The target was a DUF5318 domain-containing protein from the bacterial family Geodermatophilaceae, possibly a single domain of it. The site lay across short helical stretches, neighbouring loops and a set of strands rich in aromatic and aliphatic side chains.

Target sequence: MDYSLHRRAVLADVQAGSTGLFEVCDASPYLTRAARYHGQPTDETCPVCRRERLTMVNYVYGEALGHVAGQAKTDAELARMDAMQEEFSVYAVEVCRGCGWNHLDCSYVLGTEPAPGSSPQRGRQRARGRTATEQR

The binder was a 116-residue nanobody, which began as: EVQLVESGGGLVQAGGSLRLFCAASGFTVSDFAMAWLRQAPGKRREWVALIRISGSTNYADSVKDRFTISRDNAKNTVSLQMNSLKPEDTAIYFCARIQFQVVELWGQGTQVTVSS

Here is the predicted structure of the unmutated complex.
Amino acid sequence: MDYSLHRRAVLADVQAGSTGLFEVCDASPYLTRAARYHGQPTDETCPVCRRERLTMVNYVYGEALGHVAGQAKTDAELARMDAMQEEFSVYAVEVCRGCGWNHLDCSYVLGTEPAPGSSPQRGRQRARGRTATEQR
Amino acid sequence: EVQLVESGGGLVQAGGSLRLFCAASGFTVSDFAMAWLRQAPGKRREWVALIRISGSTNYADSVKDRFTISRDNAKNTVSLQMNSLKPEDTAIYFCARIQFQVVELWGQGTQVTVSS
Repeated sequence: MDYSLHRRAVLADVQAGSTGLFEVCDASPYLTRAARYHGQPTDETCPVCRRERLTMVNYVYGEALGHVAGQAKTDAELARMDAMQEEFSVYAVEVCRGCGWNHLDCSYVLGTEPAPGSSPQRGRQRARGRTATEQR
Repeated sequence: EVQLVESGGGLVQAGGSLRLFCAASGFTVSDFAMAWLRQAPGKRREWVALIRISGSTNYADSVKDRFTISRDNAKNTVSLQMNSLKPEDTAIYFCARIQFQVVELWGQGTQVTVSS
């Protein structure tokens, strides 16, 4: 699922002054730590502070995950979890390590097929406003 | 494991009061924006109340001045005081953690039924 329309709406509210900067630059200590230790740097500049490049962090959710649910995972860890064939959701989150801007970029499902051979562009889709679906 | 567990729901007469509780585990509630949502039968889930990291609060117009969201950092809980209850407040109430500008985690919910 792609959240770019929601992201655009949030940023429009910030630009219009109807939402304060500190309300959207609210990355938690957990997310900040995850960005530091599990994050992947990107080429995109933070849309709020415009001084830092964004970091991507992957969070995992699902009943089968138990104590792992709600944890940040690297791409290598996701690949290992995907191979275990227990279904789980991934939330790919953009984070500014400087100002604390953060937003959900996309969500998708892994662990659904034996030996998933499709190239996982981390499951990101160009389709907007759709429920996240794994590539098959 | 990160969890939210709601409690305190039940049957109450119109005009009555009820207090809901949300116990959080696996994280500190004061590090996140926290919210209450509700879903009445056959209706979409709707926002009720929000408490931000700063402690500032917001309410849906339909519950303003009757409901109060608060948090107890020592107990790691969020609560919703509901006064002057109306039959239209009947719903399943969900505690939610807000992260990434979305509802990222919510509990199983607790039923509130307001009889006329």

Numbering runs sequentially along each chain, without an antibody scheme. All structures and binding effects here were predicted by computer, and none was measured in a laboratory. Each trial was compared with the working design, the best one up to that point.

## Trial 1: position 102

Asparagine was tried in place of the binder's Val102, a CDR3 residue resting against target Leu104. Introducing it decreased the predicted affinity. The variant could not be placed reliably, but a polar amide was probably a poor partner for leucine.

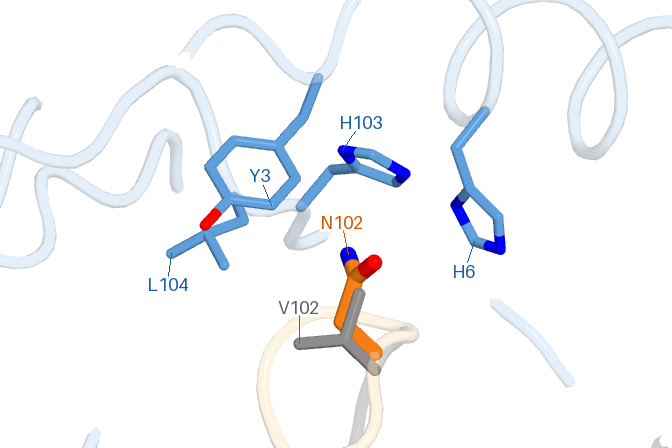
Asparagine in place of Val102 near target His103 and Leu104, with the old side chain gray, the new one orange and target residues blue. These views use one predicted model apiece and draw its polar contacts as dashes; the description keeps to bonds found in a majority of the models.

## Trial 2: position 101

Arginine went in place of CDR3's Gln101, which touched target Val24 and His103 and hydrogen-bonded to Asp26 and the backbones of Val24 and Asn102. The arginine variant lost modelled affinity, and its position was uncertain. Despite the nearby acid, arginine may have been too long for this space.

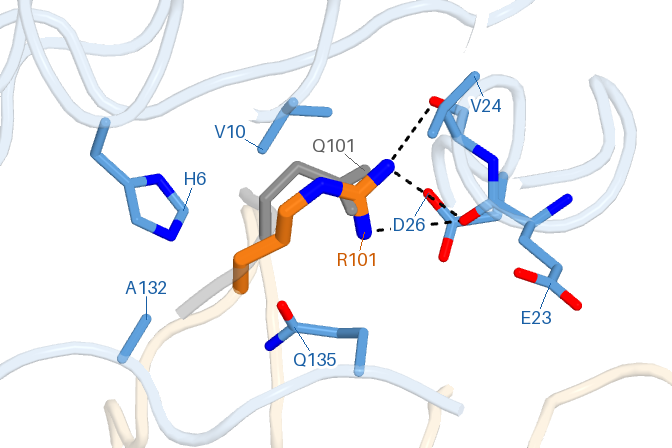
Arginine in place of Gln101, with target Glu23, Val24 and Asp26.

## Trial 3: positions 100 and 101

Tryptophan in place of Phe100 accompanied isoleucine in place of Gln101. The binder's Phe100, also in CDR3, nestled among target Leu31, Tyr59, Tyr91, Val93, His103 and Leu104, while its backbone hydrogen-bonded to Asn102 and Leu104. Due to these mutations, the predicted interaction was undermined. No dependable arrangement emerged; either the larger ring or the loss of glutamine's polar group could have been responsible.

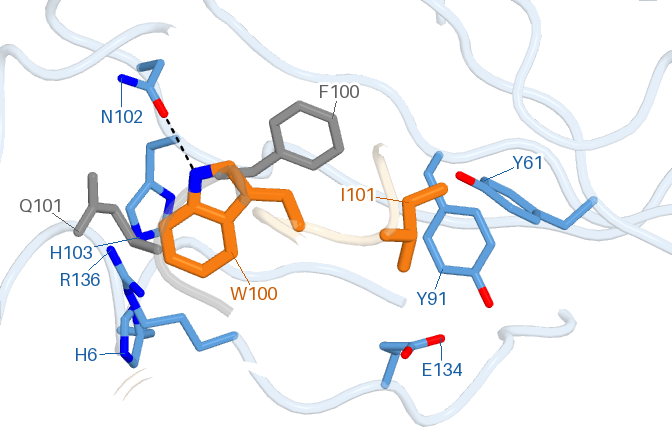
Tryptophan in place of Phe100 and isoleucine in place of Gln101, near target Tyr91 and His103.

## Trial 4: position 100

Asparagine alone was tried in place of Phe100, the ring in that largely hydrophobic pocket. Applied to this binder, it was predicted to be highly detrimental. The model gave no trustworthy complex, though a small polar side chain would presumably leave the pocket underfilled.

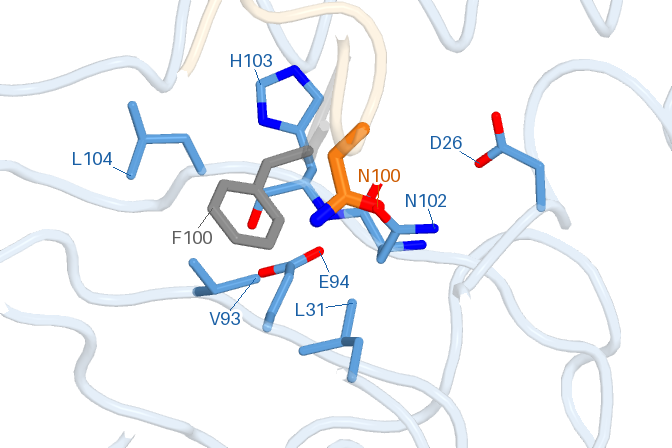
Asparagine in place of Phe100, overlaid on the working design's pose, with target Leu31, Val93 and Leu104.

## Trial 5: position 104

Valine went in place of CDR3's Glu104, which lay against target Tyr61 and hydrogen-bonded to it. Introducing valine lowered the computed affinity. The binding geometry was unresolved, but valine's side chain cannot accept a hydrogen bond, a likely cause.

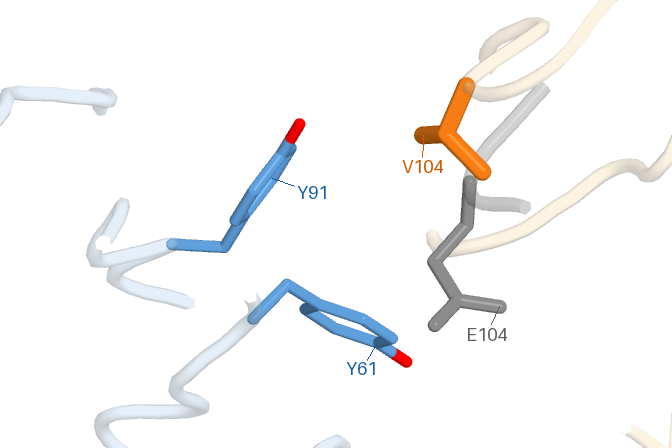
Valine in place of Glu104, with target Tyr61 and Tyr91.

## Trial 6: positions 52 and 100

Lysine in place of Arg52, CDR2's salt-bridge partner for target Glu23, came with valine in place of the pocket-filling Phe100. This variant lost predicted affinity and had no settled placement. Lysine kept the charge and valine the hydrophobic character, so shape may have mattered at either position.

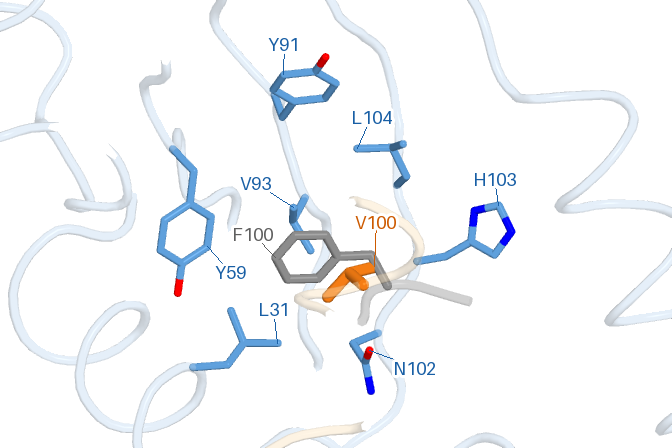
Valine in place of Phe100, among target Leu31, Tyr59 and Val93.

## Trial 7: positions 54 and 102

Arginine went in place of CDR2's Ser54, which had no lasting target contact, and isoleucine in place of Val102, beside target Leu104. Due to this pair, the modelled interaction was reinforced, and both entered the working design.

The binder shifted: its Arg54 hydrogen-bonded to the backbone of target Phe22, its Ile102 still met Leu104, and its Ile53 reached Asp26. Arginine's reach and isoleucine's extra carbon could each have helped.

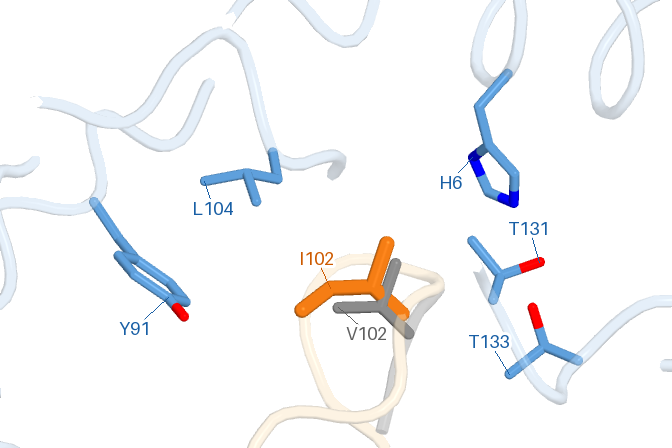
Isoleucine in place of Val102, with target Tyr91 and Leu104.

## Trial 8: positions 54 and 100

Tyrosine in place of Arg54, which bonded to target Phe22's backbone, joined arginine in place of Phe100 in the pocket. The combination was predicted to be severely detrimental to binding. No reliable structure resulted. Burying a charge among hydrophobic residues was a plausible cause, though the change at 54 may have contributed.

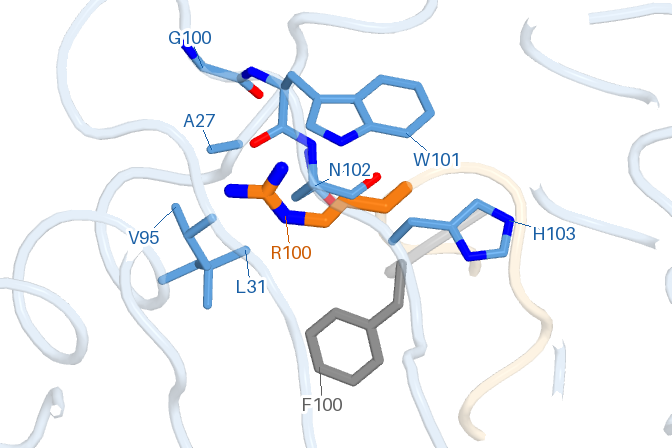
Arginine in place of Phe100, superimposed on the working design's pose, near target Leu31 and His103.

## Trial 9: position 31

Tyrosine was tried in place of CDR1's Asp31, which leaned on target Pro29 and Tyr30. Introducing it increased the predicted affinity, and it was carried forward.

Tyrosine kept both partners, and its ring probably suited their nonpolar faces better than a carboxylate had. As the binder moved, its Phe27 met target Tyr30 and its Thr28 backbone hydrogen-bonded to that residue. Meanwhile, its Gln99 lost a hydrogen bond to target Ser28, and its Phe100 left Tyr91.

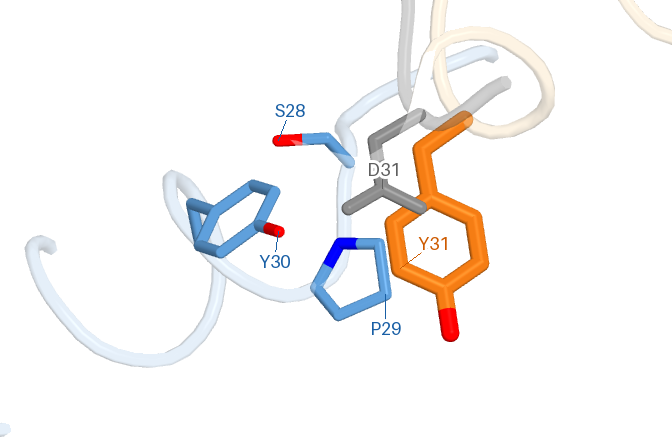
Tyrosine in place of Asp31, with target Ser28, Pro29 and Tyr30.

## Trial 10: positions 27 and 32

Proline in place of Phe27 came with tryptophan in place of Phe32. Both CDR1 rings touched target Tyr30, and Phe32 also met Ser28. The variant lost much of its computed affinity and could not be positioned with confidence. Proline may have distorted the loop, or tryptophan crowded it.

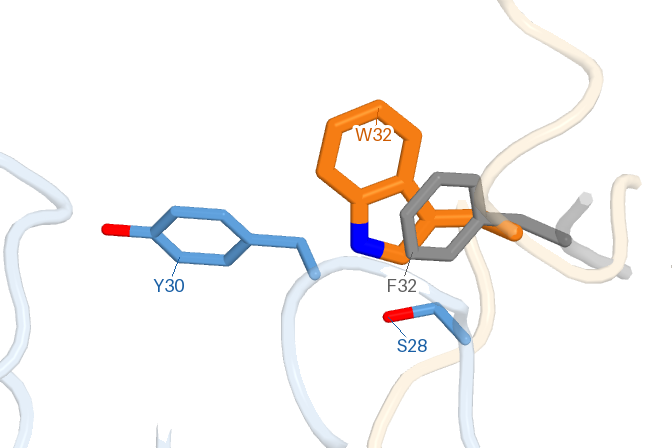
Tryptophan in place of Phe32, with target Ser28 and Tyr30.

## Trial 11: positions 28 and 101

Serine went in place of Thr28, whose backbone bonded to target Tyr30, and tyrosine in place of Gln101, which touched target His103 and hydrogen-bonded to His6, Val24, Asp26 and Asn102. Due to these mutations, the predicted interaction was badly undermined. The arrangement was uncertain. Serine was the milder change, making tyrosine's bulk the likelier, though unproven, cause.

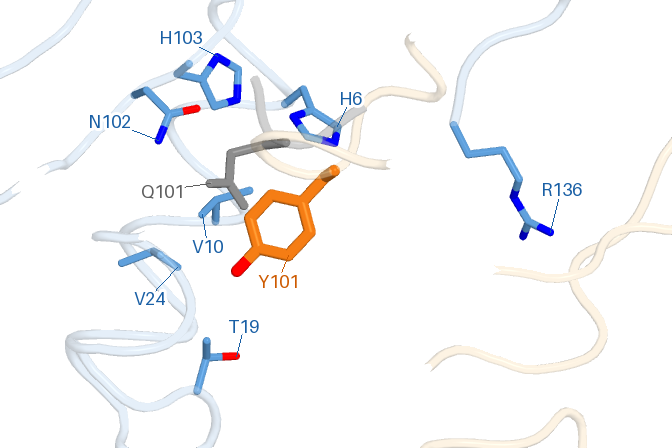
Tyrosine in place of Gln101, laid over the working design's pose, near target His6, Val24 and His103.

## Trial 12: position 102

Glutamine was tried in place of Ile102, which by then contacted target Tyr91 and Leu104. It was predicted to be detrimental to binding. In a shifted complex, glutamine retained only Leu104, and the binder's Gln101 lost its bond to target Asn102's backbone. As with asparagine, an amide apparently suited this hydrophobic patch poorly.

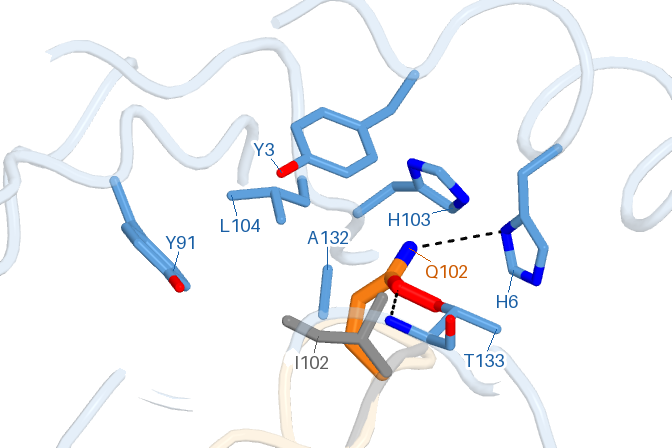
Glutamine in place of Ile102, with target Tyr91 and Leu104.

## Trial 13: positions 53 and 100

Histidine in place of CDR2's Ile53, against target Asp26, accompanied tyrosine in place of the pocket's Phe100. Introducing them decreased the modelled affinity. Both kept their predecessors' contacts, but the binder shifted and its Gln101 lost bonds to the backbones of target Val24 and Asn102. The added hydroxyl may have been awkward to bury, though histidine could also have been the cause.

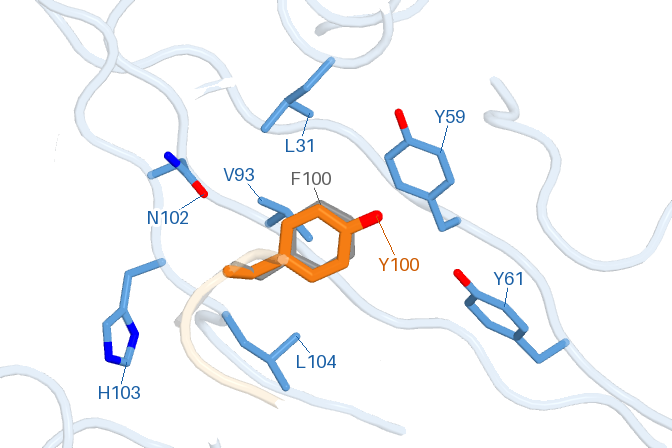
Tyrosine in place of Phe100, among target Leu31, Tyr59 and Val93.

## Trial 14: positions 28 and 99

Glutamate went in place of Thr28, bonded through its backbone to target Tyr30, and lysine in place of CDR3's Gln99, which only grazed target Ser28, Leu31 and Asn102. This variant suffered a large loss of predicted affinity, with no convincing placement. Either new charge may have lacked a partner at this mostly uncharged surface.

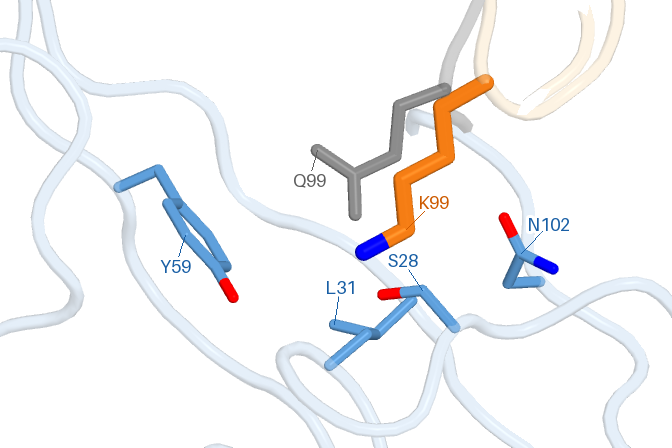
Lysine in place of Gln99, overlaid on the working design's pose, with target Ser28, Leu31 and Asn102.

## Trial 15: positions 56 and 103

Tyrosine in place of CDR2's Ser56, which brushed target Glu23, joined arginine in place of CDR3's Val103, which had no consistent contact. Due to the pair, the computed interaction was weakened. Tyrosine found no steady partner, arginine only skimmed target Thr133, and the binder's Ile53 lost touch with Asp26. The extra bulk seemingly bought little useful contact.

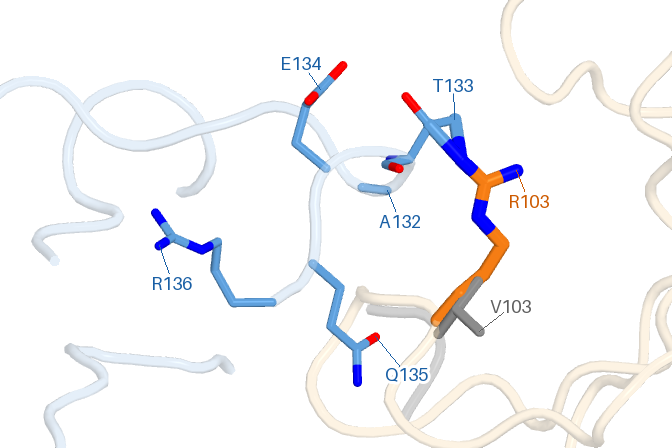
Arginine in place of Val103, near target Thr133 and Glu134.

## Trial 16: positions 27 and 50

Tryptophan went in place of Phe27, against target Tyr30, and alanine in place of CDR2's Leu50, which did not regularly touch the target. Applied to this binder, the pair was predicted to be beneficial, and both were kept.

Trp27 stayed on target Tyr30, Ala50 made no steady contact, and the binder's Gln101 lost its bonds to the backbones of target Val24 and Asn102. These contacts did not explain the gain, although a broader ring or altered packing within the nanobody might have helped.

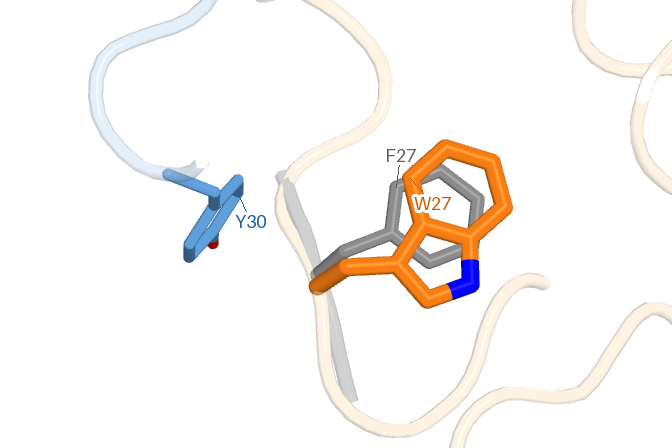
Tryptophan in place of Phe27, with target Tyr30.

## Trial 17: positions 31 and 52

Serine in place of Tyr31, which covered target Pro29 and Tyr30, came with asparagine in place of Arg52, salt-bridged to target Glu23. Introducing both sharply decreased the predicted affinity. Serine reached only Tyr30, and the short, neutral asparagine had no stable partner. Lost packing and lost charge pairing could both have contributed.

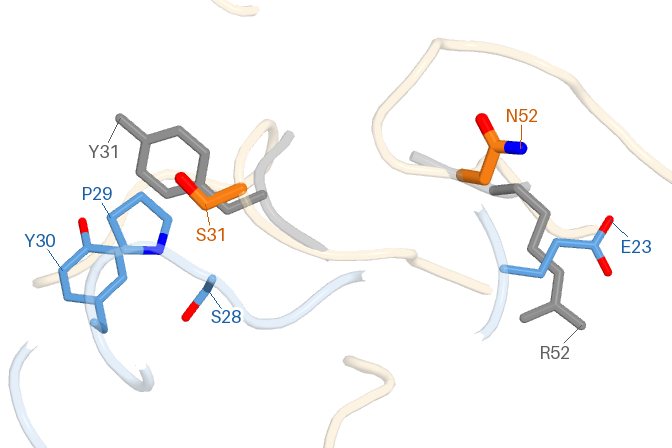
Serine in place of Tyr31 and asparagine in place of Arg52, with target Glu23, Pro29 and Tyr30.

## The resulting design

The best design came from trial 16 and carried Trp27, Tyr31, Ala50, Arg54 and Ile102. It was predicted to bind far better than the starting nanobody, with a confidently modelled interface.

Its sequence was: EVQLVESGGGLVQAGGSLRLFCAASGWTVSYFAMAWLRQAPGKRREWVAAIRIRGSTNYADSVKDRFTISRDNAKNTVSLQMNSLKPEDTAIYFCARIQFQIVELWGQGTQVTVSS

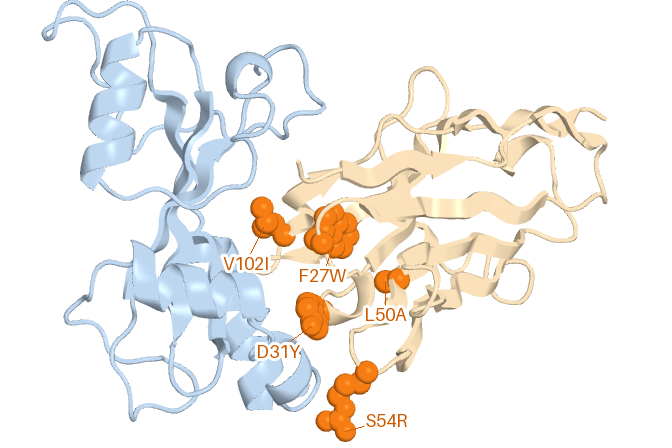
The whole final complex, with the target pale blue, the binder pale orange and side chains differing from the start as orange spheres.

In CDR3, the predictions favored phenylalanine at 100, filling the pocket of target Leu31, Tyr59, Val93, His103 and Leu104. They also favored glutamine at 101, a branched hydrophobic residue at 102 against target Tyr91 and Leu104, and glutamate at 104 to hydrogen-bond with target Tyr61.

In CDR1, they favored aromatic rings at 27, 31 and 32 around target Tyr30, with Thr28 hydrogen-bonding to it. In CDR2, they favored arginine at 52 for target Glu23 and at 54, which ended up against target Phe22. Among the retained mutations, only Tyr31 was shown to help on its own.

The predictions argued against asparagine at 100, arginine at 101, amides at 102 and valine at 104. Evidence from paired mutations also suggested avoiding other replacements at 100 or 101, proline at 27, new charges at 28 or 99, and giving up Arg52.